Scientist: The target is the chi subunit of DNA polymerase III from Acidithiobacillus.

Target sequence: MPVASFYTLPPTLLTAHEQRRGMCRVIAKVWQVMGEADILCPDTEAGQTLDDLLWTFQAGAFVPHARGAGEPVRIHENGAWPLQGKALVLCGLDKLPAPLPPCERLIDFIPVAEQLRGFARERYRQLKNAGFTMQVHPLEA

Starting minibinder: MSQKEMDAYQAMIDYNIRTGLPELAIDVADNLLAEPGLTEADLQRLIELKAMAEEARREEQAAARNN

Backbone model:
Amino acid sequence: MPVASFYTLPPTLLTAHEQRRGMCRVIAKVWQVMGEADILCPDTEAGQTLDDLLWTFQAGAFVPHARGAGEPVRIHENGAWPLQGKALVLCGLDKLPAPLPPCERLIDFIPVAEQLRGFARERYRQLKNAGFTMQVHPLEA
Amino acid sequence: MSQKEMDAYQAMIDYNIRTGLPELAIDVADNLLAEPGLTEADLQRLIELKAMAEEARREEQAAARNN
């Protein structure tokens, strides 16, 4: 069964900048462990922001990434999802892709903003009901 | 684990219970309960938090059946 890993944090521990750096560290770990990752962003702005951040989030870190194809870590935008993936990383999506591309692992981040947490609760429920093995981790700064 | 770290995890569990993610909170509490070296106070607090999360999950499940 595929695995869904949710990363969460208390609202008082990390600033927005620290949260984004933590997300980049998780993406880097996914690449190091699995050799590739497909990141799903809702729009071009989100994809560009993540693309830039992955270059700069930590001095000395290197994550081979690009928007689109050509690198092991691939950023997809605006509903242009891959047909399948080894590791899917959801960054900023309100709803799961429909249909969800087949994958071995799905990585998700629980937002701090209360209005967005309702979407995250539904994603969690949907993945669990679809038979994913659920894992939960604290997001570390 | 430092007390500062434990306090942060306990706050995270409580937050997720209150904001509609009780199943996630249960999973976090279980991971922490498996750690060696918990103080008696931390152990008791985590047990209480897990029980609150389990109750919140039961309430969600009951509401879903009635819809």
């Amino acid at each position: 069964m595929p695995v869904a890993s949710f990363y969460t944090l208390p609202p008082t521990l990390l600033t927005a900048h620290e949260q984004r750096r933590g997300m980049c560290r998780v993406i880097a770990k996914v690449w190091q462990v699995m050799g590739e990752a497909d990141i799903l962003c809702p729009d071009t702005e989100a994809g560009q922001t993540l693309d830039d951040l992955l270059w700069t989030f930590q001095a000395g870190a290197f994550v081979p990434h690009a928007r689109g194809a050509g690198e092991p870590v691939r950023i997809h935008e605006n509903g242009a999802w891959p047909l399948q993936g080894k590791a899917l990383v959801l960054c900023g999506l309100d709803k799961l892709p429909a249909p969800l591309p087949p994958c071995e692992r799905l990585i998700d981040f629980i937002p701090v903003a209360e209005q967005l947490r309702g979407f995250a609760r539904e994603r969690y429920r949907q993945l669990k009901n679809a038979g994913f093995t659920m894992q939960v981790h604290p997001l570390e700064a | 684990m430092s007390q500062k770290e434990m306090d942060a995890y306990q706050a995270m569990i409580d937050y997720n219970i209150r904001t509609g993610l009780p199943e996630l909170a249960i999973d976090v509490a279980d991971n922490l309960l498996a750690e060696p070296g918990l103080t008696e106070a931390d152990l008791q607090r985590l047990i209480e938090l897990k029980a609150m999360a389990e109750e919140a999950r039961r309430e969600e499940q009951a509401a879903a059946r009635n819809n």

Colleague: All structures and binding outcomes here are computed, from models of the complex and scoring of their interfaces, rather than measured.

Scientist: What do Glu23Met and Asp27Ile, in the binder's second helix, do?

Colleague: Predicted affinity falls sharply. Asp27 originally hydrogen-bonds to target Tyr124, which Glu23 only grazes, and the mutant has no reliable pose. Losing that polar bond may matter, but the two substitutions cannot be separated.

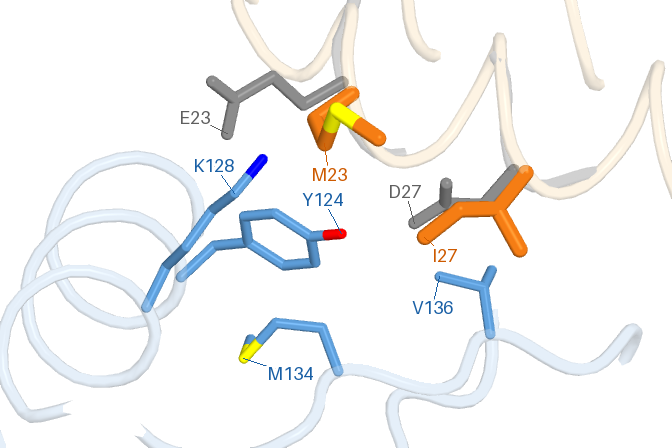
Asp27Ile and Glu23Met laid onto the earlier pose, with old side chains gray, new ones orange, and target Tyr124, Lys128, Met134 and Val136 blue. In every panel, a dashed line is a polar contact in that particular model; a bond that most other predictions lack is treated as absent in the text.

Scientist: And Asn16Asp, in the first helix?

Colleague: It is a far poorer predicted binder, so the start remains the current lead. Asn16 hydrogen-bonds to target Thr8 and Arg117, while the aspartate mutant cannot be placed with confidence. The shapes are similar, so the added charge is the likely problem, despite the nearby arginine.

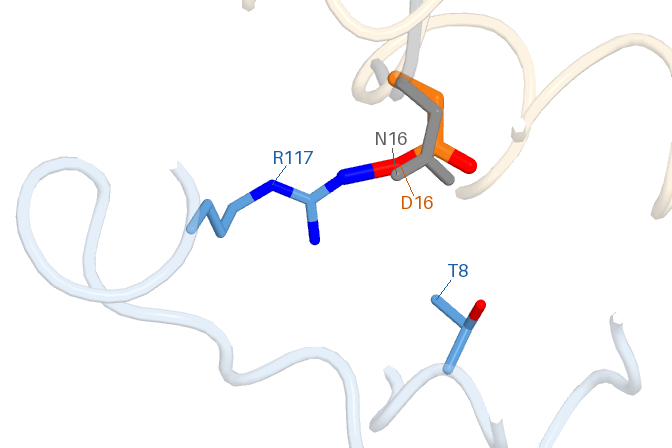
Asn16Asp beside target Thr8 and Arg117.

Scientist: How about Glu23Asp with Glu60Ala, in the third helix?

Colleague: Predicted affinity rises greatly, making this the current lead. The glutamates only brush target Tyr124 and Arg121, respectively, and neither replacement holds a steady contact. Elsewhere, binder Ala8 now rests against target Pro138, and binder Tyr9 packs and hydrogen-bonds with target His137. The local contacts don't explain that shift, or which substitution causes it.

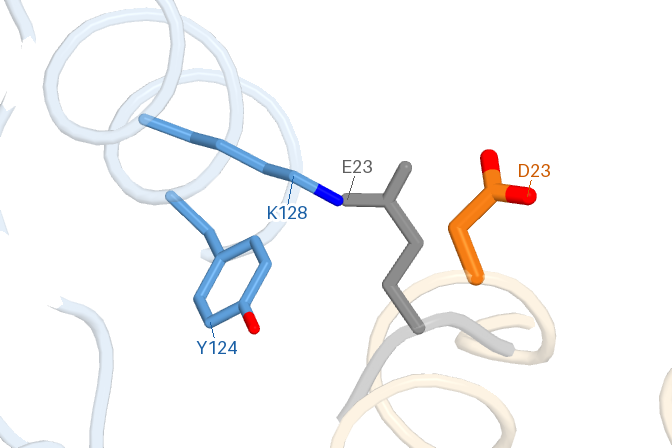
Glu23Asp with target Tyr124 and Lys128.

Scientist: From there, what does Tyr15Trp do in the first helix?

Colleague: It is predicted to weaken binding severely. Tyrosine lies against target Thr8 and Pro11, whereas tryptophan keeps only Pro11. The larger ring probably fits this surface less well.

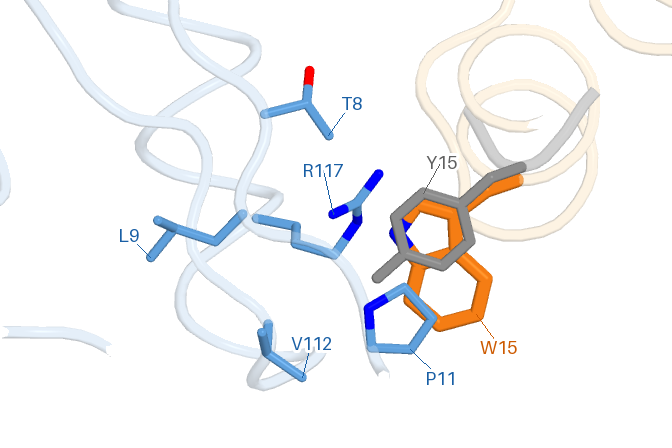
Tyr15Trp near target Thr8, Pro11 and Arg117.

Scientist: What about Met12Leu in the first helix, with Leu24Val and Asp27Glu in the second?

Colleague: That mutant is far inferior by the score and has no dependable pose. In the current lead, Met12 touches target Thr8, Val136, His137 and Pro138, and Leu24 sits against target Ile110, Tyr124 and Val136. Asp27 bonds to target Tyr124 and forms a salt bridge with Lys128. Each substitution preserves chemical class but alters reach or branching, so shape may matter at any of them.

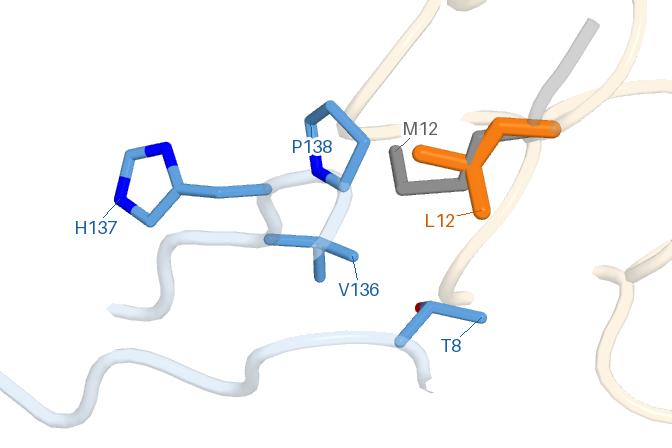
Met12Leu among target Thr8, Val136, His137 and Pro138.

Scientist: And Val28Thr, in the second helix?

Colleague: It is a better predicted binder and becomes the current lead. Valine packs against Val136 on a target strand, while threonine, similar in size but bearing a hydroxyl, touches it only lightly here. That doesn't account for the gain.

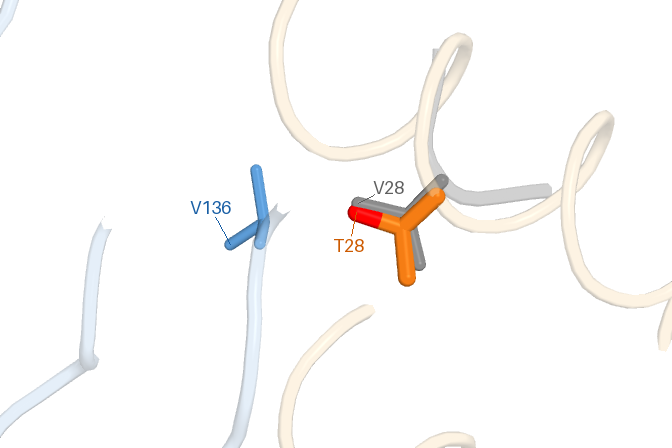
Val28Thr next to target Val136.

Scientist: What happens with Leu24Ile plus Arg57Leu, in the third helix?

Colleague: Predicted affinity is about unchanged, so neither is kept. Isoleucine covers target Ile110, Tyr124 and Val136 as leucine does. Leu57 skims target Arg121, where Arg57 has no lasting contact. Binder Asp23 gains packing and a salt bridge with that arginine, and binder Asp27 packs against Tyr124, without a net benefit.

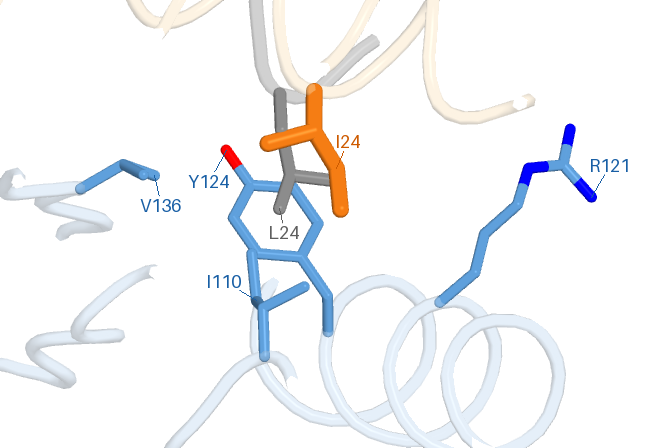
Leu24Ile with target Ile110, Arg121, Tyr124 and Val136.

Scientist: And Glu55Lys with Ala60Glu, both in the third helix?

Colleague: The mutant is level by the score, and the current lead stays. Position 55 has no steady target contact either way. Unlike alanine, Glu60 reaches target Arg121 to form a salt bridge, but binder Asn16 loses its hydrogen bond to target Thr8. These changes may offset each other.

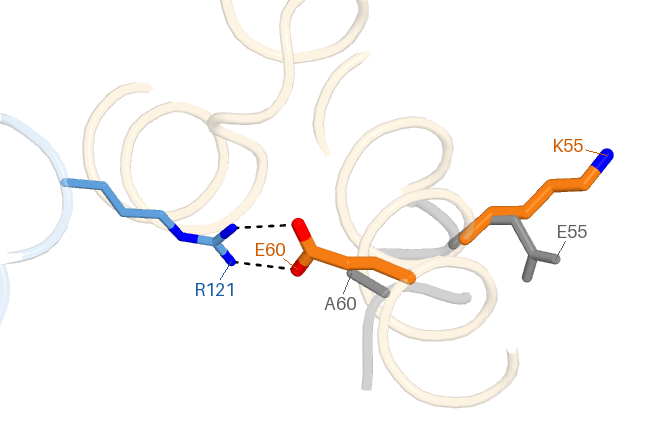
Ala60Glu and Glu55Lys, shown with target Arg121.

Scientist: Suppose Leu24Ile, Arg57Leu and Ala60Glu come together?

Colleague: The combination is predicted to strengthen binding, and all three carry forward. Ile24 keeps leucine's contacts and adds target Arg121, which Leu57 now grazes. Binder Glu60 and Asp23 both gain salt bridges to that arginine, and Asp27 gains packing against target Tyr124. Meeting both the arginine's charged tip and its hydrocarbon stem may be what helps, though no single substitution can take the credit.

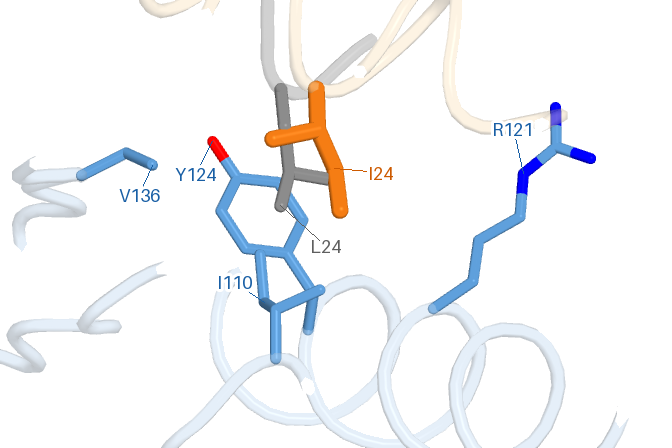
Leu24Ile amid target Ile110, Arg121, Tyr124 and Val136.

Scientist: How does Asn16Ile fare on that background?

Colleague: Predicted affinity holds roughly steady, and Asn16 stays. Its hydrogen bond to target Arg117 gives way to faint contacts with Thr8 and Arg117. That bond seems dispensable when the replacement is uncharged.

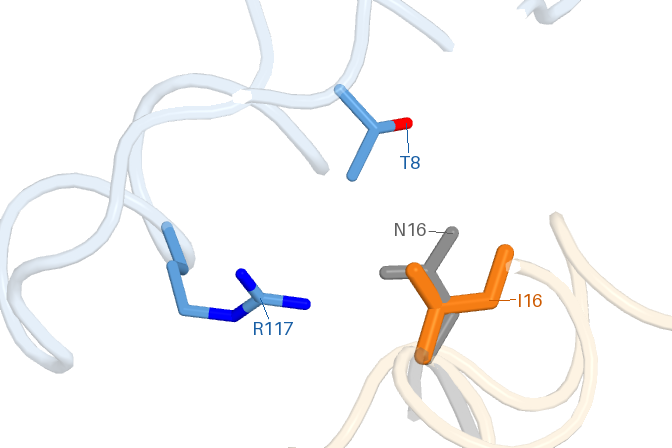
Asn16Ile beside target Thr8 and Arg117.

Scientist: What of Gln10Leu and Thr19Val in the first helix, with Leu21Asp in the following loop?

Colleague: This is a poorer predicted binder. Leu21 nestles against target Ile110, Arg117 and Arg121, while aspartate offers only a salt bridge to Arg121. Val19 keeps the packing and backbone bond to Arg117 but lacks threonine's hydroxyl bond, and binder Tyr15 and Asn16 also let go of that arginine. Position 10 stays out of the interface. Lost nonpolar packing at 21 is a plausible cause, though it isn't isolated.

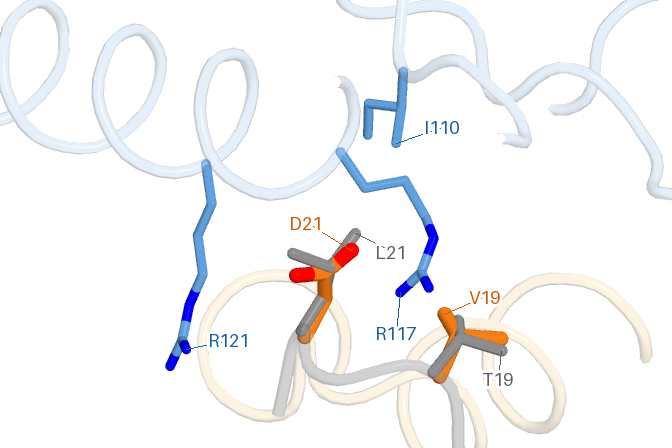
Leu21Asp and Thr19Val with target Ile110, Arg117 and Arg121.

Scientist: And Thr19Ala alone?

Colleague: It is about equal by the score, so the current lead keeps threonine. Alanine retains the backbone bond and packing with target Arg117. The hydroxyl bond goes, as do the contacts of binder Tyr15 and Asn16 with that arginine. Since those losses are tolerated here, suspicion in the previous mutant leans further toward Leu21Asp.

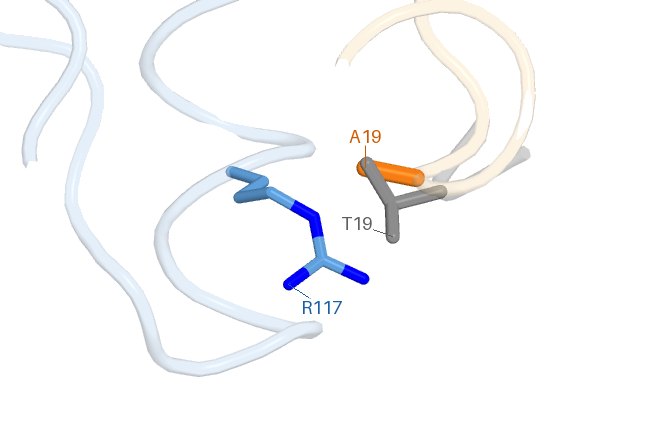
Thr19Ala next to target Arg117.

Scientist: What does Asn16Lys do?

Colleague: Predicted affinity falls. Lysine trades asparagine's bond to target Arg117 for packing and a hydrogen bond with Thr8, while binder Tyr15 and Thr19 lose their side-chain bonds to Arg117. A positive charge may sit badly near the arginine. Taken with aspartate and isoleucine, this suggests that position 16 prefers a neutral residue.

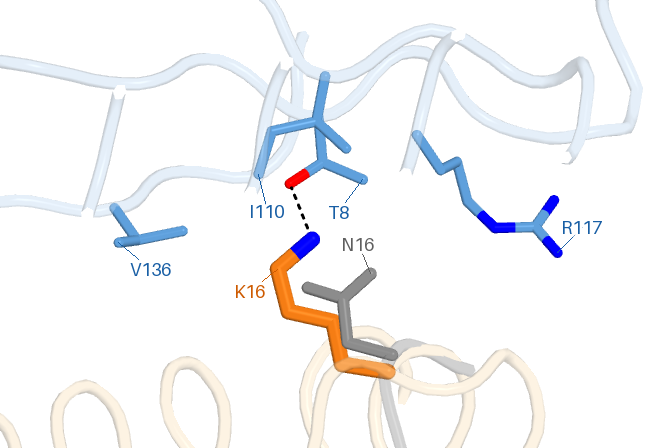
Asn16Lys among target Thr8, Ile110, Arg117 and Val136.

Scientist: How about Tyr15Val with Thr28Leu?

Colleague: The pair is predicted to weaken binding greatly. Tyr15 lies across target Thr8, Pro11 and Arg117 and hydrogen-bonds to the arginine, whereas valine scarcely reaches Pro11 and Arg117. Leu28 extends beyond target Val136, threonine's partner, to His137 and Pro138. It may crowd the first helix, since binder Tyr9 loses His137 and Met12 loses Val136. New contacts, including a salt bridge from binder Glu60 to target Arg125, don't compensate. Either substitution could be responsible.

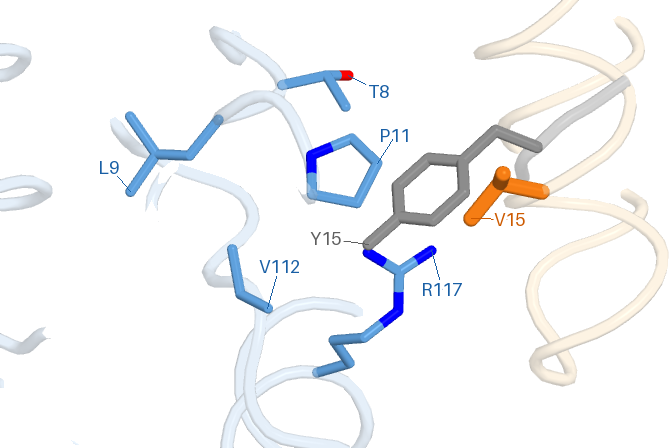
Tyr15Val near target Thr8, Pro11 and Arg117.

Scientist: And Ile24Tyr?

Colleague: It is a much poorer predicted binder. Tyrosine keeps isoleucine's partners, adds target Phe6, and hydrogen-bonds to the backbone of target Ala120 and Arg121, while binder Asp27 stops packing against target Tyr124. The contacts alone don't explain so large a drop, but the ring may strain a site suited to leucine or isoleucine.

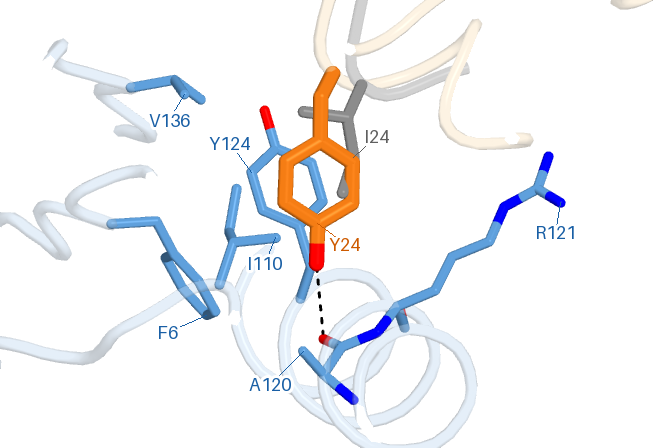
Ile24Tyr with target Phe6, Ile110, Ala120, Arg121 and Tyr124.

Scientist: What follows from Tyr15Val, Thr19Trp and Asp23Arg together?

Colleague: Predicted affinity falls steeply, and the binder adopts a different pose. Val15 holds none of tyrosine's contacts, and Arg23 loses aspartate's salt bridge to target Arg121. Position 19 leaves target Arg117 for a patch including Pro2, Leu100, Pro101 and Phe132. Lost packing, added bulk and reversed charge could each disfavor the original site.

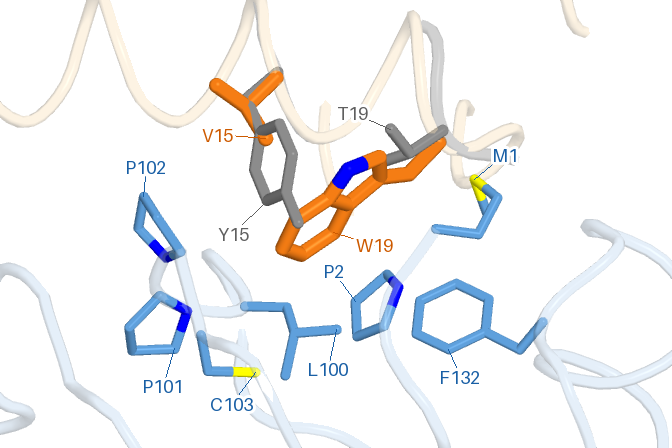
Thr19Trp and Tyr15Val, with the old binder laid onto the new pose, near target Pro2, Leu100, Pro101 and Phe132.

Scientist: And Thr19Asp with Leu21Glu?

Colleague: That mutant is greatly inferior by the score, with no trustworthy placement. In the current lead, both positions pack against target Arg117, and Leu21 also covers Ile110 and Arg121. Acids might seem natural partners for arginines, but burying charges in this close-packed spot probably costs more than it returns.

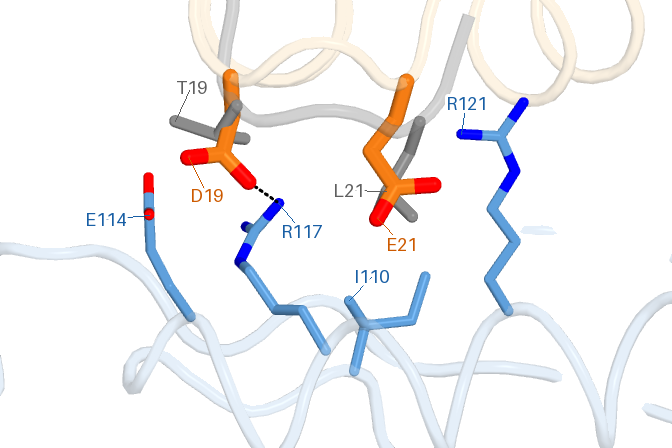
Leu21Glu and Thr19Asp with target Ile110, Glu114, Arg117 and Arg121.

Scientist: Which design ranks highest overall?

Colleague: The current lead, a far better predicted binder than the start, with a confidently modelled interface. It carries Glu23Asp, Leu24Ile, Val28Thr and Arg57Leu, with position 60 back at glutamate.

Its sequence: MSQKEMDAYQAMIDYNIRTGLPDIAIDTADNLLAEPGLTEADLQRLIELKAMAEEALREEQAAARNN

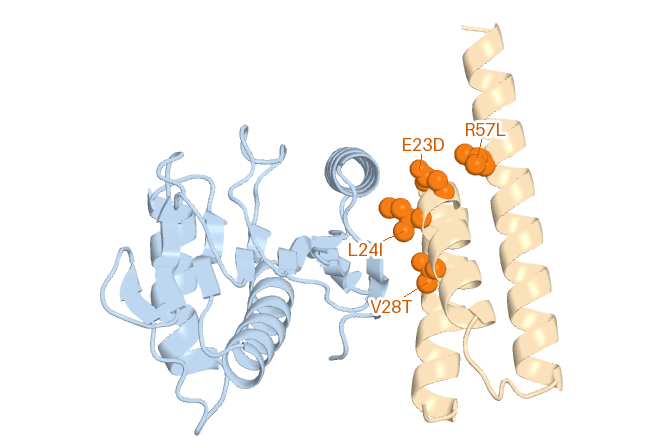
The whole final complex, with the target pale blue, the binder pale orange and side chains that differ from the start as orange spheres.

Scientist: So what does this target want from a binder?

Colleague: The predictions favor closely fitted packing bordered by acidic side chains. On the binder's first helix, Ala8, Tyr9 and Met12 cover the target strand from Val136 to Pro138, and Tyr15 spans target Thr8, Pro11 and Arg117. Position 16 does best uncharged, and 19 accepts a small threonine or alanine. Nonpolar Leu21 and an isoleucine or leucine at 24 cover the area around target Ile110, while threonine is preferred to valine at 28.

Around that core, binder Asp23 and Glu60 pair with target Arg121, and binder Asp27 with target Tyr124 and Lys128. The backbone of binder Gly20 also bonds to Arg121, and binder Asn31 to the backbone of target Met134.

The predictions disfavor tryptophan at 15, tyrosine at 24 and either charge at 16. With less certainty, because they come in combinations, they also argue against acids at 19 or 21, valine at 15, and replacing Met12 or Asp27. Added contacts alone are a poor guide to predicted affinity, so side-chain size and charge need to suit each site.